# Side-chain substitutions in a nanobody against a STAS domain

The site on this STAS domain-containing protein, from a Planctomycetaceae bacterium, poses a problem of mixed chemistry. Its helices, strands and loops put charged side chains and backbone polar groups beside tryptophan and methionine. A binder has to cover the nonpolar surface while replacing the hydrogen bonds that the polar groups would otherwise make with water.

Target sequence: MAGLTSFQSSFLELSEEQGVTVALLTKPQLTEDENLEKFDEDLNTLVETLQVRRLVINLERLNYFTSSALGRLIALHRRIQRAGGRLVLCSAGDDIRQIFQTARLWDYFHMANSVSEAVSMLTQPQE

Starting nanobody (VHH), 113 residues: DVQLVESGGGLVQPGGSLRLSCAASESIIEFNNMAWYRQGPGEQRELVAVIFLDGWRYYADSVKGRFTISRDNAKNMVYLLMSNLRPEDTAVYYCNRNGRKPWGQGTQVTVSS

The two are predicted to dock like this:
């Protein structure tokens, strides 16, 4: 159990539901005042080192983020997809929703209203 | 903003079939999730099915095995093939992208003997 249980991040608190990794984003803001390089390293660790393939990021605590932080999420989406996995973002508040929509990226990401909906989207067997 | 127009609803007897259509005003299917939702009388709107950009599909437990979501990228259409319909499938059905407002008019499906 060294993998997910040994993961340490000031940005992400991990849990597991039905084989899906659920990452609660703990910061209220993701701006240049945060160590976004470490944030990116933490995200890369999930996909590359810990081999996470079904990932939910819970945005419920996030109130604002910058284009640089948004770029990190885009990179995560591409990285996990190339590895054969899938990312779902969930629980975005109105301000966060508006940032995604203004950037024309709401339709780029897989979005869910809740953690339970996001997990359901990732656990259903495919034909 | 993309407009989505639902059609194909109607009155059908239990065990019957219908195919719902969703026409999009722009070519966005290649880059977006598309979904069907439904709202029964006095109920909250619920997710029915999703088709992902890469063709992966999700179905609510209540419809799995009976409904099939599909898309035609050349025509900017999304479909919901509903078979073995039951009275509890009676609802207004909506096509939507990740719960984005505003919602369309929807199309009424009524399953009654």
């Amino acid at each position: 159990m060294a993998g997910l249980t040994s993961f340490q991040s000031s940005f992400l608190e991990l849990s597991e539901e039905q084989g899906v990794t659920v990452a609660l984003l703990t910061k209220p803001q993701l701006t240049e005042d945060e160590n976004l390089e470490k944030f990116d390293e933490d995200l890369n660790t999930l996909v590359e080192t810990l081999q996470v393939r079904r990932l939910v990021i819970n945005l419920e605590r996030l109130n604002y983020f910058t284009s640089s932080a948004l770029g990190r999420l885009i990179a995560l989406h591409r990285r996990i997809q190339r590895a054969g996995g899938r990312l779902v973002l969930c629980s975005a508040g109105d301000d966060i929703r508006q940032i995604f929509q203004t950037a024309r990226l709401w339709d780029y990401f897989h979005m869910a209203n809740s953690v339970s909906e996001a997990v359901s989207m990732l656990t259903q067997p495919q034909e | 903003d993309v407009q989505l127009v639902e059609s194909g609803g109607g009155l059908v007897q239990p065990g019957g079939s219908l195919r719902l259509s969703c026409a999009a005003s722009e070519s966005i299917i290649e880059f977006n999730n598309m979904a069907w939702y439904r709202q029964g009388p006095g109920e909250q709107r619920e997710l029915v099915a999703v088709i992902f950009l890469d063709g992966w599909r999700y179905y609510a437990d209540s419809v799995k095995g009976r409904f099939t979501i599909s898309r035609d990228n050349a025509k900017n259409m999304v479909y919901l093939l509903m078979s073995n319909l039951r009275p509890e499938d009676t609802a207004v059905y909506y096509c939507n992208r990740n719960g984005r407002k505003p919602w369309g008019q929807g199309t009424q499906v009524t399953v009654s003997s």

All structures and binding outcomes here come from computation, with nothing measured. Numbering is sequential along each chain and follows no antibody scheme. Each design is built on the best one so far, called the template, and compared with it. Every substitution is in the binder.

## Design 1: N33T and N98F

In the presence of N33T and N98F, predicted binding to the target is greatly diminished. In the template, binder Asn33 in CDR1 hydrogen-bonds to target His110. Binder Asn98 in CDR3 rests against target Trp106 and Met111 and hydrogen-bonds to the Phe109 backbone. Both amides are removed, and the variant has no reliable binding pose, so neither substitution can be singled out.

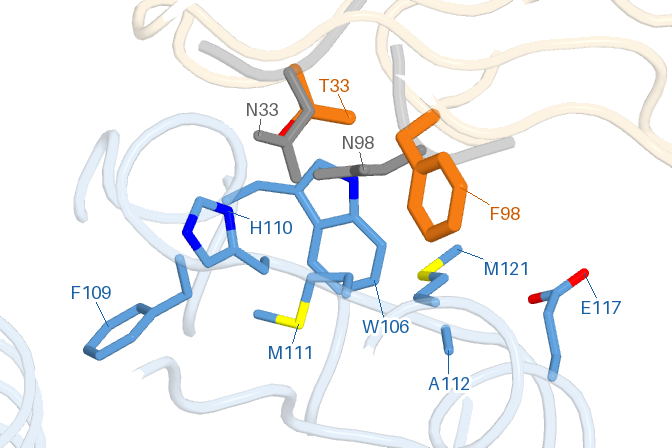
N33T and N98F near target Trp106, Phe109, His110 and Met111, with old side chains in gray, new ones in orange and target residues in blue. The close-ups each come from a single predicted structure, whose polar contacts are dashed; the text goes by what most predictions agree on, which may be fewer bonds.

## Design 2: N33K

The modelled interface after N33K is much less stable. A long, positively charged side chain replaces the compact amide that bonds to target His110, and the complex cannot be placed with confidence. This substitution stands alone, suggesting that position 33 is sensitive to size, charge or the loss of its amide.

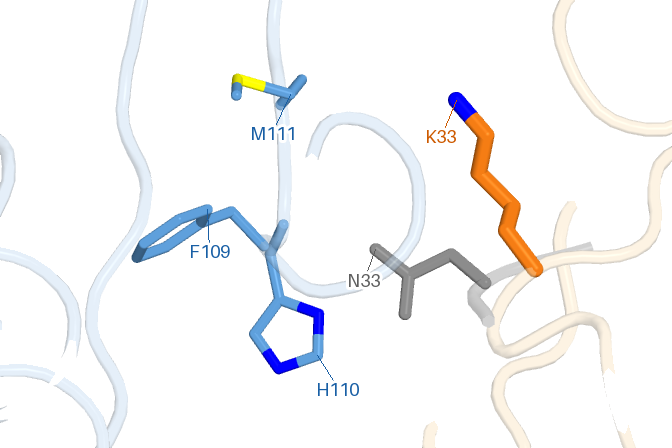
N33K beside target Phe109, His110 and Met111.

## Design 3: N33D and D54Y

With N33D and D54Y, binding is predicted to be far looser than the template's. Aspartate keeps the shape of Asn33 but adds a charge and cannot donate a side-chain hydrogen bond. In CDR2, tyrosine removes the carboxylate that pairs binder Asp54 with target Arg86. No dependable pose emerges, and either change could be responsible.

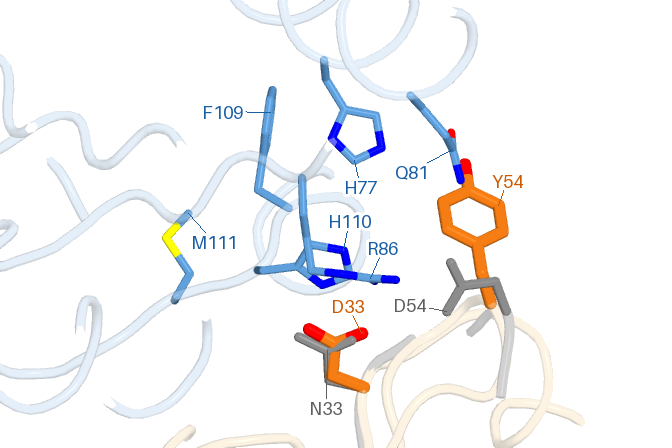
N33D and D54Y, laid onto the template's pose, near target Arg86, His110 and Met111.

## Design 4: N98H

Variant N98H shows a predicted gain in affinity. Where Asn98 contacted target Trp106, Met111 and the Phe109 backbone, His98 hydrogen-bonds to the Met111 backbone and Glu117 and lies against Met121. The imidazole may suit this mixed surface because it offers both a flat ring and polar nitrogens.

CDR1 also gains hydrogen bonds: binder Asn32 to target His110 and the Phe109 backbone, and binder Asn33 to the Trp106 backbone. Binder Arg97 stops packing against target Asp107. The benefit may therefore extend beyond the substituted residue, and N98H is carried into the template.

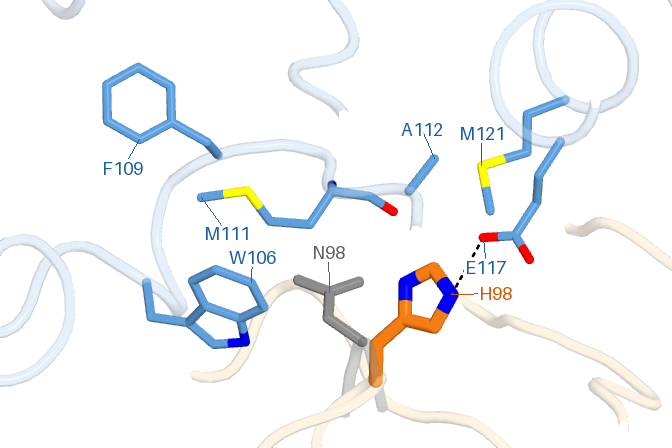
N98H among target Trp106, Phe109, Met111, Glu117 and Met121.

## Design 5: R57W

The computed consequence of R57W is weakened binding. Binder Arg57 in CDR2 uses its backbone to hydrogen-bond to target Gln126. Tryptophan keeps that bond and adds packing along Gln124, Pro125 and Gln126. Meanwhile, binder Asn32 loses its bond to the target's Phe109 backbone, and Asn33 loses those to the Trp106 and Met111 backbones. New contact with the target's tail apparently does not make up for these losses, so Arg57 stays.

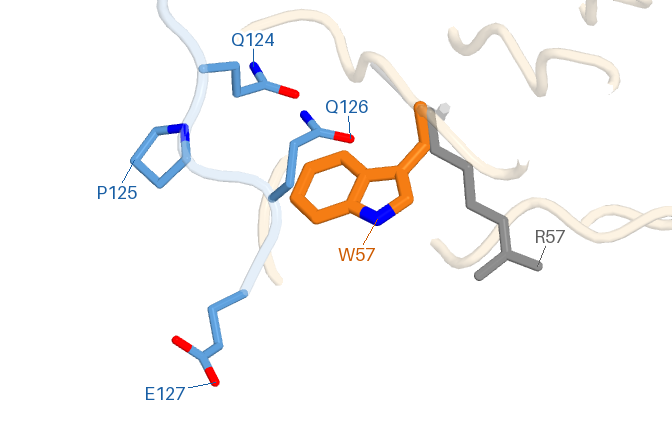
R57W alongside target Gln124, Pro125 and Gln126.

## Design 6: N33S

In the presence of N33S, modelled binding appears sharply diminished. In this template, Asn33 hydrogen-bonds to the backbones of target Trp106, Phe109 and Met111 and packs against Met111. Serine only grazes Asp107, and binder Asn32 also loses its bond to Phe109. A short hydroxyl probably cannot span the groups that an amide reaches, so polarity alone seems insufficient.

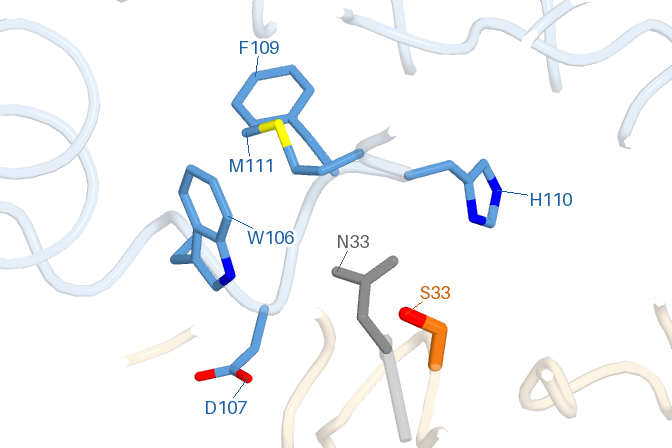
N33S near target Trp106, Asp107, Phe109 and Met111.

## Design 7: D54N

The interface after D54N is predicted to be far less stable. Asparagine is nearly the same size as aspartate but is neutral, so it cannot keep the salt bridge to target Arg86. The variant yields no trustworthy pose. With shape so little changed, the likely requirement is the carboxylate itself.

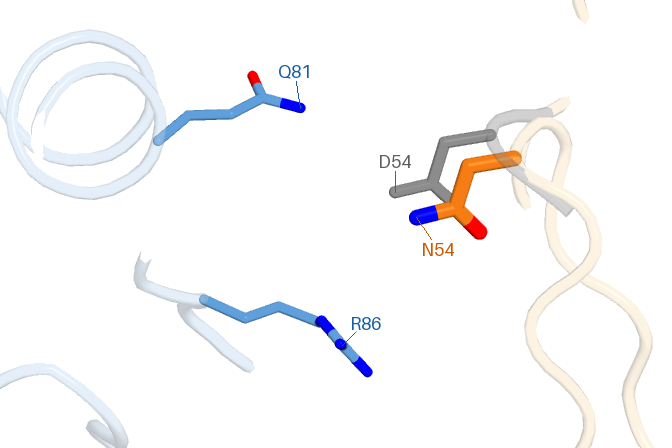
D54N near target Gln81 and Arg86.

## Design 8: N33I and G99D

The pairing of N33I and G99D is computed to bind much more loosely than the template. Isoleucine has no polar side-chain atoms to continue Asn33's bonds to the target backbone. Binder Gly99 in CDR3, which only brushes target Arg97, gains a charged side chain. The pose is uncertain, and the effect of G99D cannot be separated from that of N33I.

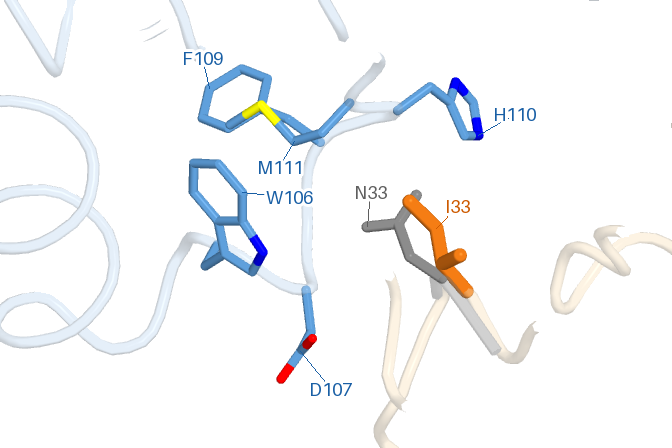
N33I near target Trp106, Phe109 and Met111.

## Design 9: N33L

Variant N33L shows a large predicted loss in affinity, with no well-defined pose. Leucine is roughly the shape of asparagine and could in principle pack against target Met111, but it offers nothing to the backbone polar groups of Trp106, Phe109 and Met111. Together with serine and lysine, it suggests that position 33 needs both the amide's dimensions and its hydrogen bonding.

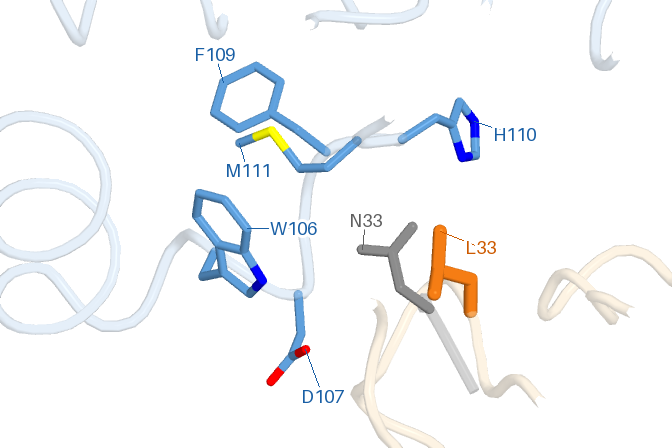
N33L beside target Trp106, Phe109, His110 and Met111.

## Design 10: Y58V

The expected consequence of Y58V is severely weakened binding. Binder Tyr58 in CDR2 lies across target Ser120, Met121 and Gln124, where a helix gives way to the tail. With valine, no convincing pose is found. It is nonpolar, but probably too short to cover the same surface.

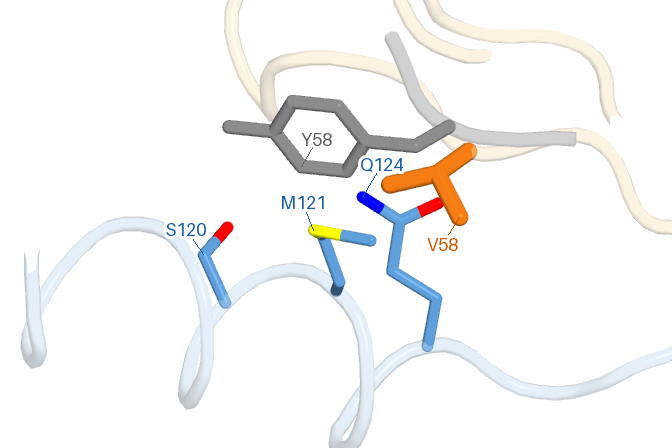
Y58V facing target Ser120, Met121 and Gln124.

## Design 11: Y58N

In the presence of Y58N, predicted binding again falls steeply, and the binder's placement is unreliable. Asparagine can form hydrogen bonds but lacks the broad face that tyrosine lays on target Ser120, Met121 and Gln124. A small polar residue fares like a small nonpolar one, which points to the ring.

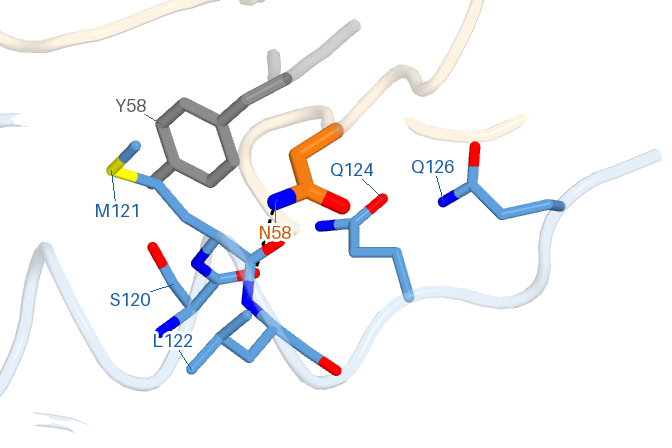
Y58N near target Ser120, Met121 and Gln124.

## Design 12: L53I and K101D

The modelled interface after L53I and K101D is more stable. Binder Leu53 in CDR2 has no persistent contact with the target, whereas Ile53 packs against target Asp107. Position 101 in CDR3 makes no lasting contact as either lysine or aspartate.

CDR1 rearranges as well. Binder Asn33 now packs against Asp107 and hydrogen-bonds to it, with the backbones of both residues involved. Binder Phe31 loses its packing on Asp107, and Asn32 loses its bonds to the backbones of target Asp107 and Tyr108. Isoleucine's branching might reseat the neighboring loop, and the charge reversal might act indirectly, but neither is tested alone. Both substitutions enter the template.

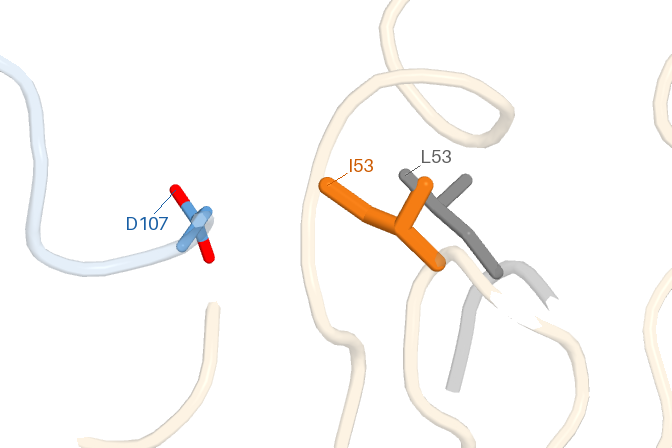
L53I next to target Asp107.

## Design 13: Y58R

With Y58R, binding is predicted to be far looser than the template's. Tyr58 now covers target Glu117 as well as Ser120, Met121 and Gln124. Arginine is long and could in principle pair with the glutamate, yet the model gives no credible pose. As with valine and asparagine, the missing aromatic ring is a plausible cause.

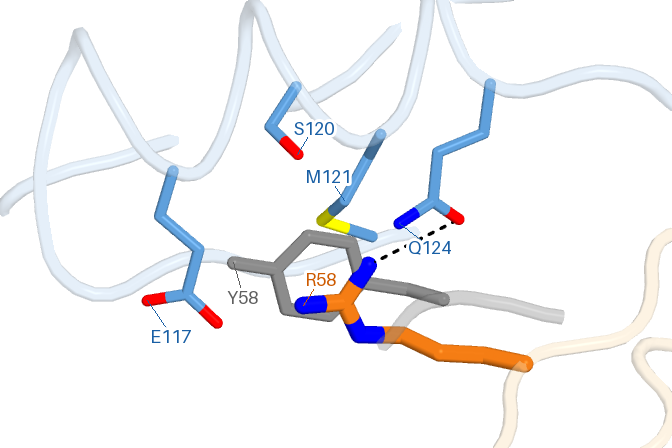
Y58R near target Glu117, Ser120, Met121 and Gln124.

## Design 14: H98Y

Variant H98Y shows essentially no change in predicted affinity. In this template, His98 packs against target Met111 and bonds through its own backbone to Trp106. Tyr98 keeps the packing and instead hydrogen-bonds to the Met111 backbone, while binder Arg100 loses its packing on Trp106. The position seems to accept either polar aromatic ring, and the template keeps histidine.

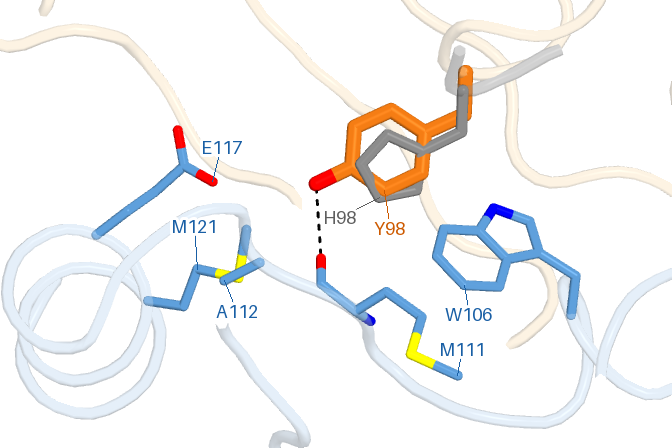
H98Y beside target Trp106, Met111 and Glu117.

## Design 15: N32Y and N33Y

The computed consequence of N32Y and N33Y is greatly weakened binding. Binder Asn32 only skims target Asp107, while Asn33 packs against it and hydrogen-bonds to it. Adjacent tyrosines may crowd this close approach, and the pose is left unresolved. The result agrees with the other substitutions at position 33 and says little about position 32 alone.

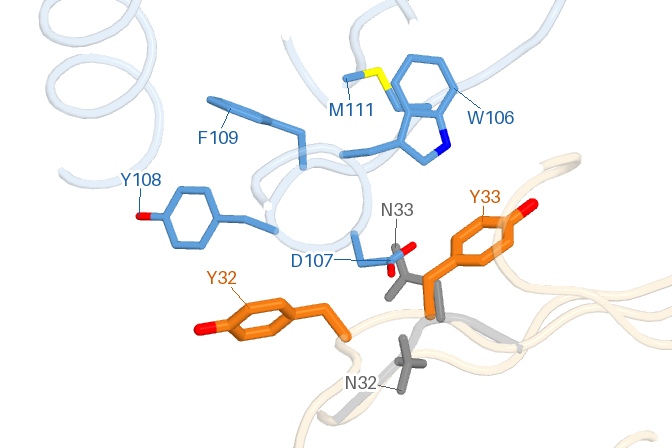
N32Y and N33Y near target Trp106, Asp107, Tyr108 and Phe109.

## Design 16: F52L and D54Q

In the presence of F52L and D54Q, predicted binding is heavily diminished. Binder Phe52 in CDR2 packs against target His110 and Met121, while Asp54 pairs with Arg86 and hydrogen-bonds to His110. The variant gives up both the ring and the charge, and has no reliable pose. Given D54N, losing the carboxylate could be enough, so the effect of F52L remains unknown.

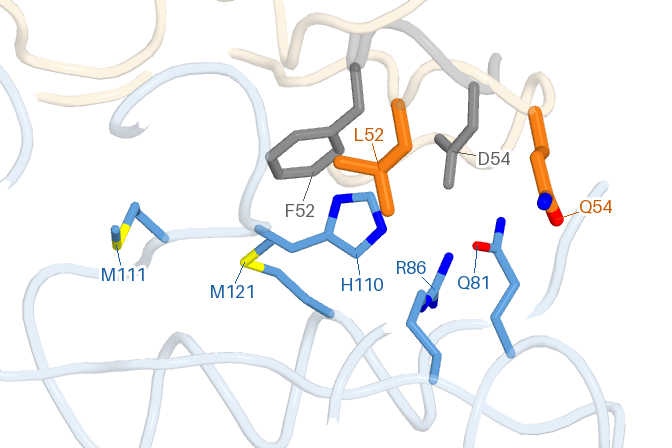
F52L and D54Q near target Arg86, His110 and Met121.

## Design 17: G99L

The interface after G99L is predicted to be more stable. Gly99 has no sustained contact with the target, whereas Leu99 packs against target Trp106, Met111 and Ala112. This nonpolar patch is a natural partner for an aliphatic side chain, and covering it plausibly explains the gain.

Elsewhere, binder Asp54 gains packing on target His110, and binder Tyr58 gains a hydrogen bond to Ser120 while leaving Glu117. Binder His98 and Arg100 give up packing on Met111 and Trp106, respectively, the surface that leucine now occupies. G99L is carried forward.

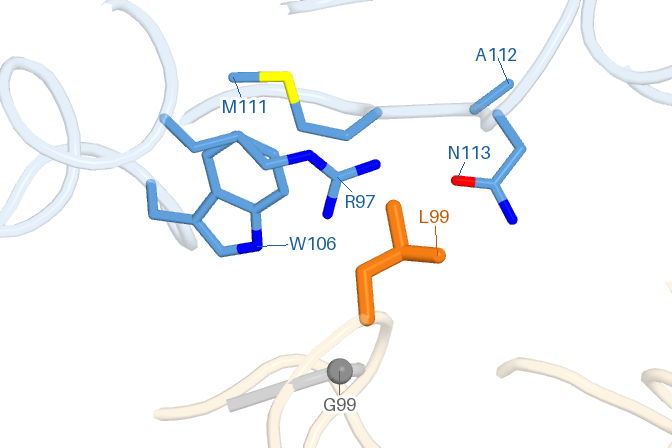
G99L among target Trp106, Met111 and Ala112.

## The resulting nanobody

Design 17, carrying L53I, N98H, G99L and K101D, is the best overall. It is predicted to bind far better than the starting nanobody, and its interface is modelled with confidence.

Final sequence: DVQLVESGGGLVQPGGSLRLSCAASESIIEFNNMAWYRQGPGEQRELVAVIFIDGWRYYADSVKGRFTISRDNAKNMVYLLMSNLRPEDTAVYYCNRHLRDPWGQGTQVTVSS

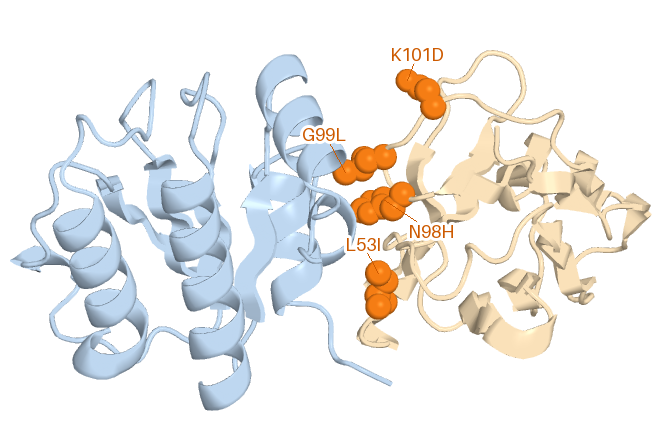
The final complex, with the target in pale blue, the binder in pale orange and side chains that differ from the start as orange spheres.

## What this target wants from a binder

The predictions favor asparagine at binder position 33, where it hydrogen-bonds to the backbone of target Asp107 and Phe109. They also favor aspartate at 54. It pairs with target Arg86 in earlier templates but contacts His110 in the final model, so the carboxylate may matter for more than that salt bridge.

Aromatic CDR2 residues cover the neighboring surface. Tyrosine is preferred at binder position 58, over target Ser120, Met121 and Gln124. Binder Phe52 and Trp56 both pack on target His110 and Met121, with Trp56 extending to Arg86, Val88 and Leu122, although neither is tested alone.

In CDR3, the models favor a polar aromatic residue at 98, with histidine and tyrosine comparable, and leucine at 99 against target Trp106, Met111 and Ala112. Binder Arg100, never varied, forms a salt bridge with target Asp107. Ile53 and Asp101 are supported only as a pair, and neither is a steady contact in the final model.

The predictions argue against replacing the amide at 33, neutralizing 54, removing the ring at 58, or placing tryptophan at 57. Added packing seems most useful when it covers exposed nonpolar surface and leaves Asn33 bonded to the target backbone.